Mutations in a minibinder against an RES domain-containing protein

The target is an RES domain-containing protein from Pseudomonadota.

Target sequence: MWVCMEAHVTKNESAGLFRKISGRFFRSVLTERLDHVLDPPEASSAGRYHRLGQATLYTSASLEWSIIAISGYMREDQRPRVVVPLLVSDAIVVDQHDRQACEQLGIDRGLSNLSWRSALADGQEPASWRNADIARAAGADGIIDRSRLIPGGWHLNLFRWNALGGPSVEVCGEPVEIKLSENGPKWGL

Starting binder sequence: KKIKEGLNPEGKLAEFYEVILSEKTIAIVYLDKKGKPKSIYILDMKLKKEIEKKHDEFLEKLKQ

Here is the predicted structure of the unmutated complex.
Amino acid sequence: MWVCMEAHVTKNESAGLFRKISGRFFRSVLTERLDHVLDPPEASSAGRYHRLGQATLYTSASLEWSIIAISGYMREDQRPRVVVPLLVSDAIVVDQHDRQACEQLGIDRGLSNLSWRSALADGQEPASWRNADIARAAGADGIIDRSRLIPGGWHLNLFRWNALGGPSVEVCGEPVEIKLSENGPKWGL
Amino acid sequence: KKIKEGLNPEGKLAEFYEVILSEKTIAIVYLDKKGKPKSIYILDMKLKKEIEKKHDEFLEKLKQ
């Protein structure tokens, strides 16, 4: 199911290049990092849409997508996480699934689907950085991508938040612990 | 979402639903009485195998 928030596309000089996003999003972090859930990445960190020293807040459009997004990491490091519901207001972003906007901006969304972790492991710059650089230079507050794992899932990745003139982000519910288990629920009660 | 009922890892009865990826259940979301997420468990069969392996290694050391 497509979860299309009440995005508002404002017609202006940037005519149809951006979407206005508000709504509930979810971010999973290591349990010990809960007090830092809205902090930018550490300066030594790089990711799909941030170079060392750049800010990006990665969020998912649903609880389930946030769980899916960190599941592989949890299986690798076996460290518990928490998922935090966030209320995002007035984010003006590039949607990489808007073909016309991407063509006008010069964004090739396929580059964002390439493995950034593999590129870094090989000593190369992730191809996804090109798309983030373009979106930042265009003045966007962030960039939307779609999950490559499940159709209809998407992520909101903010370059700035809680600063003058940018989107606001606040915790809007109780954090929920995420742990590993080798067993599913027992039936028959 | 298909809400089911079963015992959580603490042995308490709770409602839950499954997070499914590619026809596999990869996580269980347990709900509170208001239907809100209360706890989440990622399913990992590798962890079970690793635990069994370490248990076997421990038992082998006891033969020394």

All structures and binding changes here are computational predictions, not measurements.

Round 1. What happens when the starting binder has phenylalanine in place of Leu7 and proline in place of Tyr17? Leu7 grazes target Pro185 and Lys186, while Tyr17 rests against target Glu64 and hydrogen-bonds to it.

Prediction: The pair is computed to be strongly unfavorable, so the start remains the baseline. No reliable binding arrangement emerges. Proline removes the hydrogen-bonding side chain and may disrupt its strand, though neither mutation is tested alone.

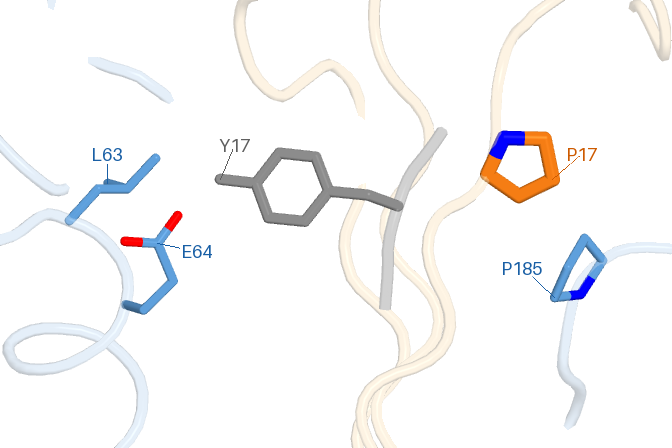
Proline (orange) in place of Tyr17 (gray), overlaid on the starting pose, with target Leu63, Glu64 and Pro185 (blue). Each close-up shows one of several predicted models, with close polar atoms joined by dashes; the discussion ignores those that don't recur across predictions.

Round 2. What is the effect of isoleucine in place of Lys4, a residue in the binder's first strand with no lasting target contact?

Prediction: The mutation is computed to be neutral and is set aside. Isoleucine makes no lasting contact either, which probably explains why losing the charge matters little.

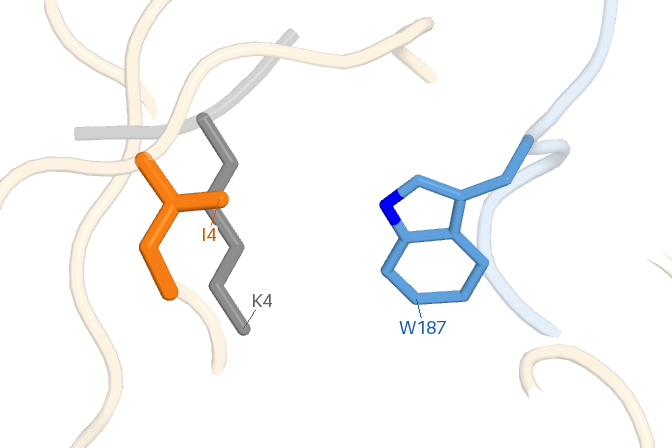
Isoleucine in place of Lys4, with target Trp187.

Round 3. How does the binder fare with alanine in place of Leu7 and tyrosine in place of Leu43? Leu7 lightly touches target Pro185 and Lys186; Leu43, in the fourth strand, makes a backbone hydrogen bond to target Arg75.

Prediction: Computed to be favorable, this pair enters the baseline. Ala7 meets target Trp187 and Leu189, and Tyr43 lies along target Ser181, Gly184 and Pro185. A small side chain may let this target loop approach while the ring gives it a broad resting surface, but the credit cannot be divided.

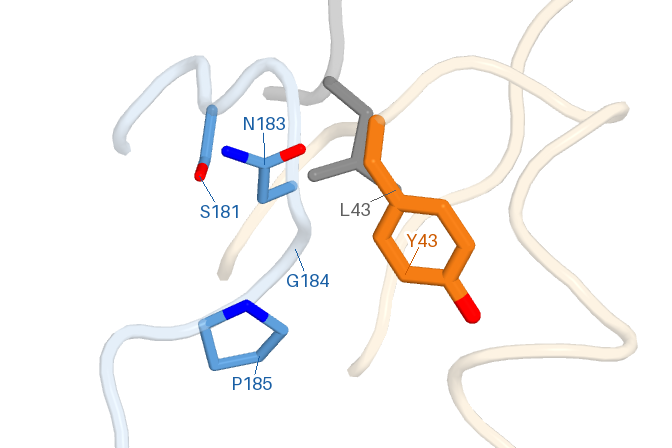
Tyrosine in place of Leu43, with target Ser181, Gly184 and Pro185.

Round 4. What follows from methionine in place of Ala7 and tryptophan in place of Ile42? Binder Ala7 touches target Trp187 and Leu189. Binder Ile42 sits against target Met74, Ile178 and Leu180, pairing its backbone with target Lys179 and Ser181.

Prediction: The result is computed to be strongly unfavorable. Trp42 keeps those contacts and adds target Ile70 and Ser71, but Met7 loses target Trp187, and binder Tyr43 loses target Pro185. Extra bulk at either position may displace the target loop.

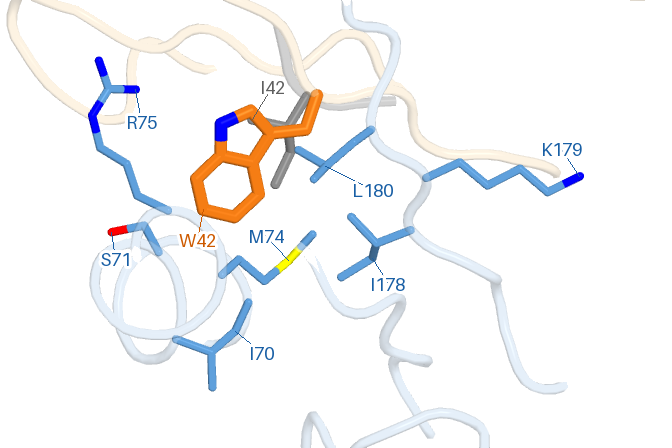
Tryptophan in place of Ile42, with target Ile70, Ser71, Met74, Ile178 and Leu180.

Round 5. What about lysine in place of Ile3 and proline in place of Ala7? Ile3, in a binder loop, has no persistent target partner, whereas Ala7 meets target Trp187 and Leu189.

Prediction: Together they are computed to be neutral, leaving the baseline unchanged. Lys3 finds no partner, and Pro7 retains target Trp187. Proline may be compact enough to stand in for alanine.

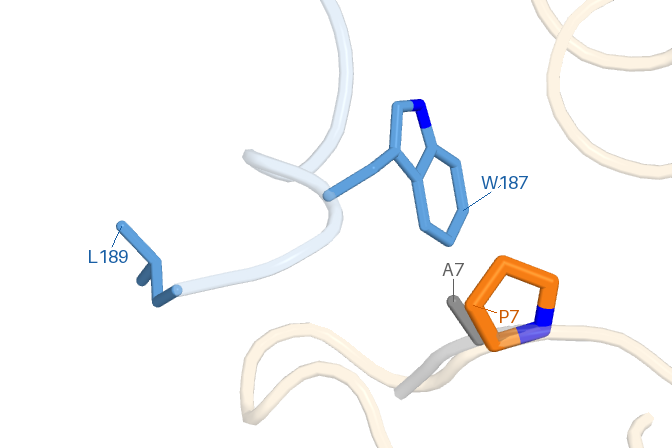
Proline in place of Ala7, with target Trp187 and Leu189.

Round 6. How does the binder's fourth strand respond to glutamine in place of Tyr41 and histidine in place of Tyr43? Tyr41 leans on target Lys179, and Tyr43 on target Ser181, Gly184 and Pro185.

Prediction: The combination is computed to be neutral and is not kept. Gln41 only skims the target, while His43 touches target Gly184 and hydrogen-bonds to the backbone of target Ser181. Binder Lys24 and Asp44 also engage target Arg75, so polar gains may offset lost packing.

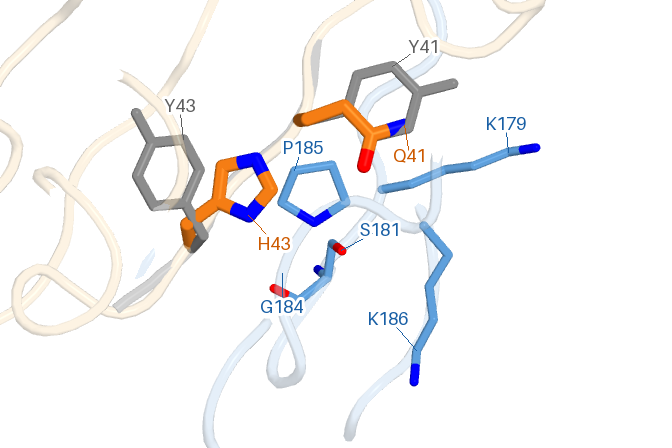
Glutamine in place of Tyr41 and histidine in place of Tyr43, with target Lys179, Ser181 and Gly184.

Round 7. In the binder's helix, what comes of glutamine in place of Lys54 and glycine in place of Phe58? The old residues contact target Trp187 and Leu189, respectively.

Prediction: The baseline stands, as the pair is computed to be neutral. Gln54 lies against target Pro185 and Trp187, while Gly58 hardly reaches Leu189. Glutamine seems able to replace lysine's packing, and the phenyl ring appears dispensable in this setting.

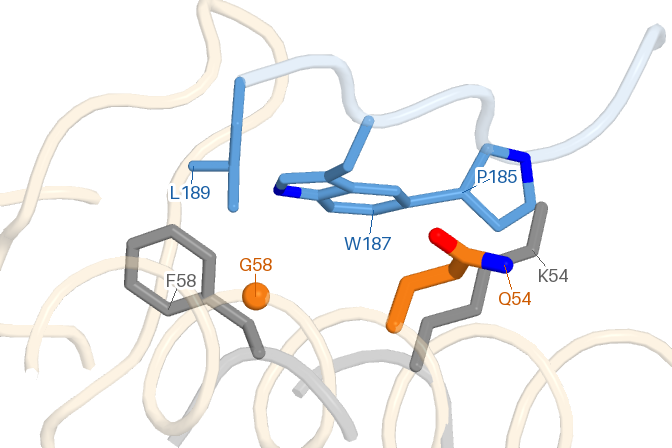
Glutamine in place of Lys54 and glycine in place of Phe58, with target Pro185, Trp187 and Leu189.

Round 8. What results from phenylalanine in place of Tyr30 and glutamine in place of Asp44? Tyr30, in the binder's third strand, brushes target Pro185 and Trp187; binder Asp44 has no consistent target contact.

Prediction: These mutations are computed to be unfavorable. Phe30 settles against target Pro185 and Gln44 stays unengaged, while binder Tyr43 and Leu47 lose target Pro185 and Asn183, respectively. The target loop may sit less well, through either mutation.

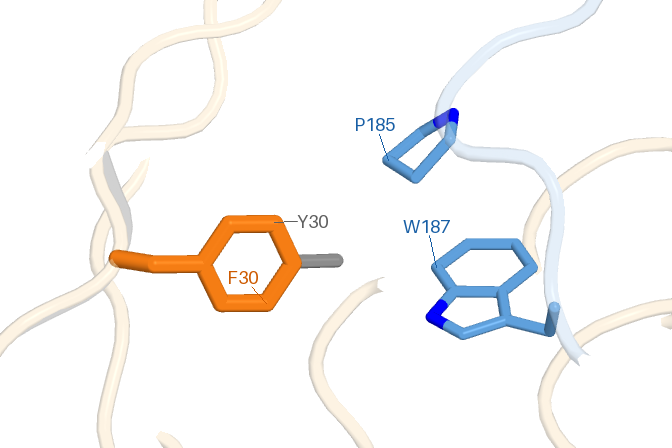
Phenylalanine in place of Tyr30, with target Pro185 and Trp187.

Round 9. What if the binder has valine in place of Ile20 and valine in place of Pro37? Ile20, in the second strand, grazes target Ile68, and Pro37, in a loop, rests on target Leu63 and Val176.

Prediction: This variant is computed to be unfavorable. Val20 has no lasting contact, while Val37 keeps proline's partners and adds target Trp2. The contacts do not readily explain the decline; lost loop rigidity or poorer internal packing might.

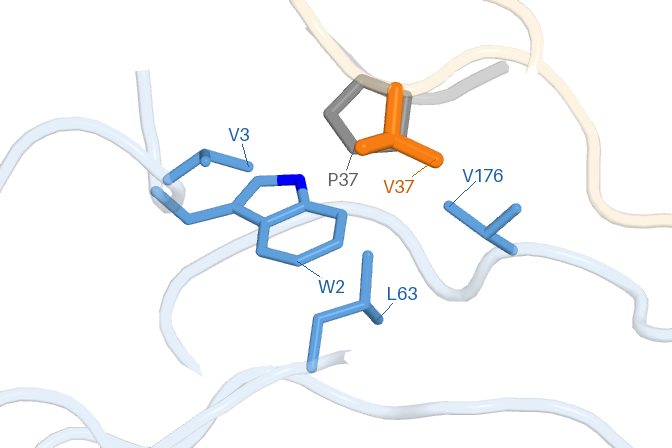
Valine in place of Pro37, with target Trp2, Leu63 and Val176.

Round 10. What does leucine in place of Lys54 do, where the binder's helix meets target Trp187?

Prediction: It is computed to be strongly unfavorable. Leu54 holds no steady contact, the binder shifts on the target, and binder Ala7 also loses Trp187. Since glutamine is tolerated in round 7, the position probably needs an unbranched stem with a polar tip more than a charge.

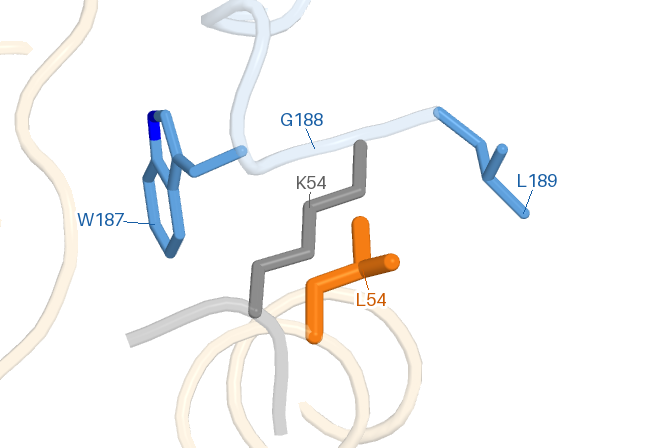
Leucine in place of Lys54, with target Trp187, Gly188 and Leu189.

Round 11. How do methionine in place of Ser39 and methionine in place of Ile42 affect the binder's fourth strand? Ser39 skims target Val176 and Glu177, while Ile42's side chain meets target Met74, Ile178 and Leu180.

Prediction: The effect is computed to be neutral, and neither is retained. Met39 remains peripheral. Met42 preserves the packing and backbone pairing and adds target Ser71, suggesting that a flexible hydrophobic chain of similar size fits here.

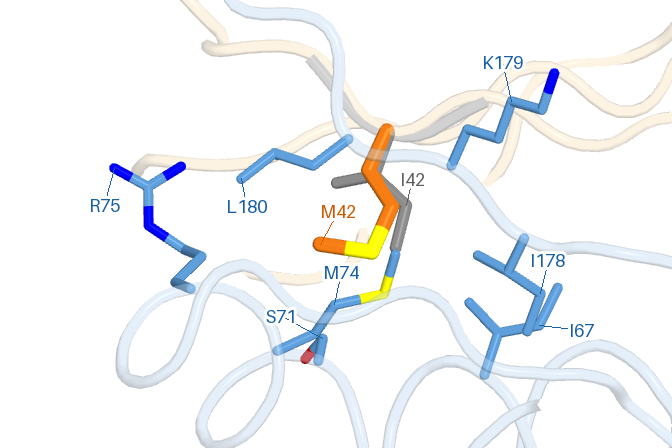
Methionine in place of Ile42, with target Ser71, Met74, Ile178 and Leu180.

Round 12. What happens with aspartate in place of Thr25, a residue in the binder's third strand that lies against target Arg75?

Prediction: This mutation is computed to be favorable and joins the baseline. Asp25 forms a salt bridge with Arg75. With nothing else mutated, the likely reason is that a negative carboxylate complements the positive arginine better than neutral threonine does.

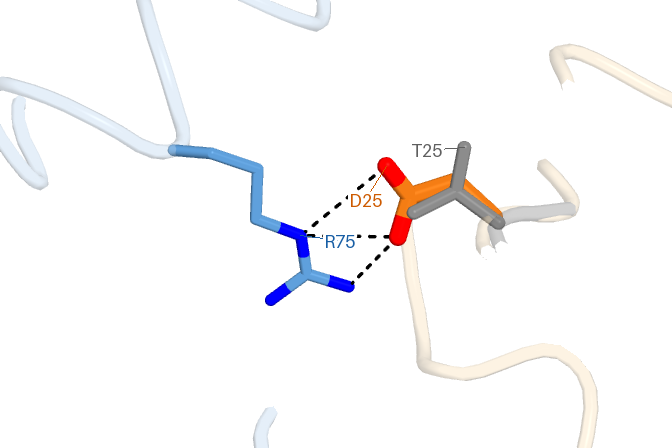
Aspartate in place of Thr25, with target Arg75.

Round 13. What is the effect of lysine in place of Pro37 and glutamate in place of Tyr41? Binder Pro37 contacts target Leu63 and Val176, and binder Tyr41 now touches target Lys179 and Pro185.

Prediction: The pair is computed to be unfavorable. Lys37 keeps only Leu63, and Glu41 trades the ring's packing for a hydrogen bond to target Ser181. Glutamine is tolerated at binder position 41, and both variants lacking Pro37 decline, so losing proline is a plausible but unisolated cause.

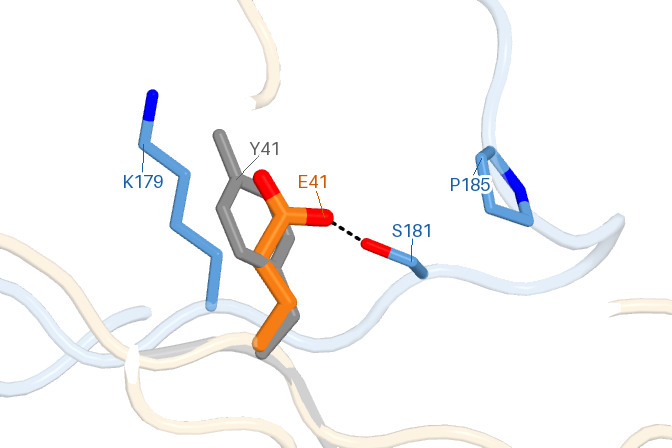
Glutamate in place of Tyr41, with target Lys179, Ser181 and Pro185.

Round 14. How does aspartate in place of Leu47 fare? This leucine, in the binder's helix, touches target Asn183.

Prediction: Computed to be neutral, the mutation is left out. Asp47 contacts target Pro185 instead, as do binder Glu50, Ile51 and Lys54, while binder Tyr41 loses it. The contacts seem to be redistributed without net gain.

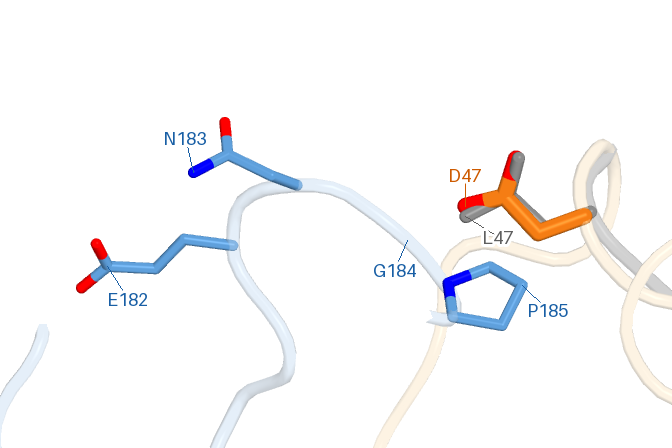
Aspartate in place of Leu47, with target Asn183 and Pro185.

Round 15. What about tyrosine in place of Val19, which reaches from the binder's second strand to target Glu64?

Prediction: The larger residue is computed to be neutral, so valine stays. Tyr19 spans Glu64 and Ile68 on the target helix. There appears to be room for a ring, but little reward for it.

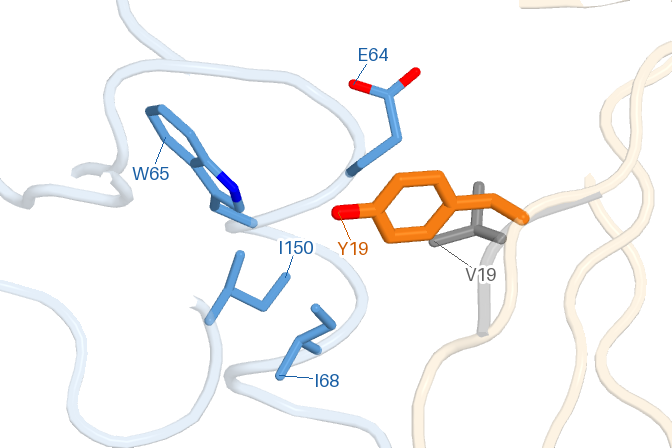
Tyrosine in place of Val19, with target Glu64 and Ile68.

Round 16. What follows from proline in place of Asp44 and aspartate in place of His55? Asp44, in the binder's fourth strand, just brushes target Arg75, and His55, in its helix, rests against target Trp187.

Prediction: The combination is computed to be favorable and becomes the baseline. Pro44 meets target Glu182, and Asp55 forms a salt bridge with target Lys186, which also gains hydrogen bonds from binder Tyr30 and the Ala7 backbone. Securing that lysine and removing a negative charge near Glu182 may both help, though their shares are unknown.

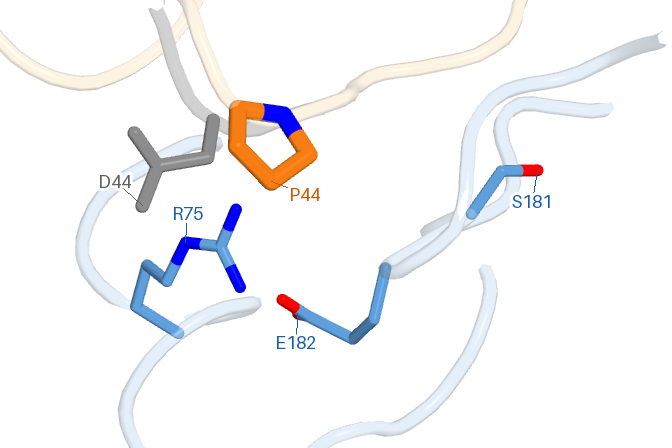
Proline in place of Asp44, with target Arg75, Ser181 and Glu182.

Round 17. What comes of methionine in place of Pro44, the binder residue now touching target Glu182?

Prediction: Methionine is computed to be strongly unfavorable. It reaches target Arg75 and Leu180 instead, while binder Ala7 loses target Lys186 and Trp187, and binder Leu21 loses target Ile67. Compact, rigid proline may maintain a geometry that supports those distant contacts.

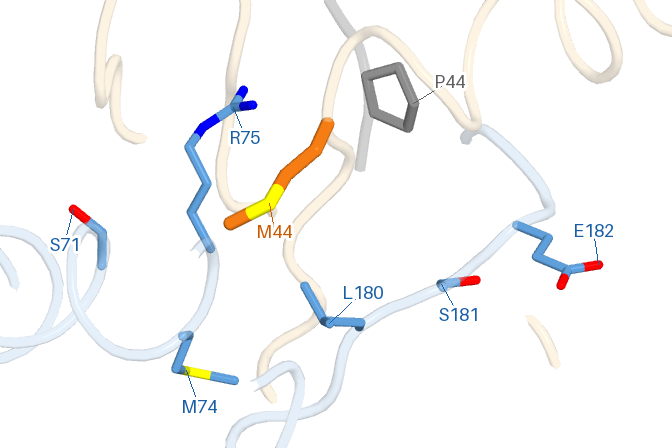
Methionine in place of Pro44, with target Arg75, Leu180 and Glu182.

Round 18. What does tyrosine in place of Ile40 do? This fourth-strand binder residue nestles among target Leu63, Ile67, Val176 and Ile178, pairing its backbone with target Glu177 and Lys179.

Prediction: The mutation is computed to be strongly unfavorable. Tyr40 keeps those partners and hydrogen-bonds to target Glu64, but binder Ile42, Glu50 and Ile51 lose target Ser71, Leu189 and Trp187, respectively. The ring is probably too large for this hydrophobic site and unsettles packing elsewhere.

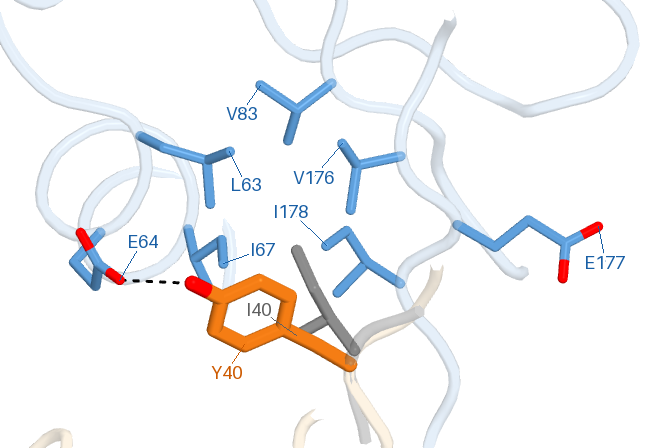
Tyrosine in place of Ile40, with target Leu63, Glu64, Ile67, Val176 and Ile178.

The best design is the baseline from round 16, carrying Ala7, Asp25, Tyr43, Pro44 and Asp55. It is computed to be far more favorable than the start, with a confidently predicted interface.

Final binder sequence: KKIKEGANPEGKLAEFYEVILSEKDIAIVYLDKKGKPKSIYIYPMKLKKEIEKKDDEFLEKLKQ

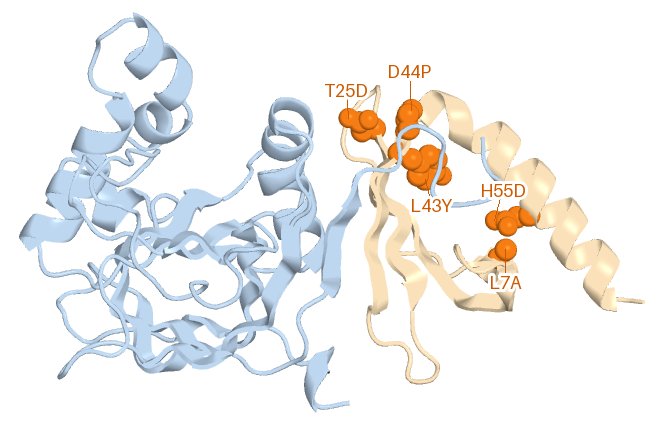
The final complex, with the target pale blue, the binder pale orange and side chains that differ from the start as orange spheres.

The predictions favor a binder whose fourth strand pairs with the backbone of target Glu177, Lys179 and Ser181, with medium-sized hydrophobic side chains at binder positions 40 and 42. Isoleucine suits both, and methionine is tolerated at 42. Binder Tyr17, Val19, Leu21 and Pro37 cover the neighboring target helix. Along the target loop, the preferred combination is a compact residue at binder position 7, a ring at 43, proline at 44, and lysine or glutamine at 54. Aspartate at binder position 25 complements target Arg75, and aspartate at 55, tested only alongside Pro44, complements target Lys186.

The predictions argue against tyrosine at binder position 40, methionine at 44 and leucine at 54. Paired mutations also cast suspicion on proline at 17, extra bulk at 7 or 42, and replacing Pro37. Overall, they favor matched charges and side chains sized to their sites over larger residues that merely touch more of the target.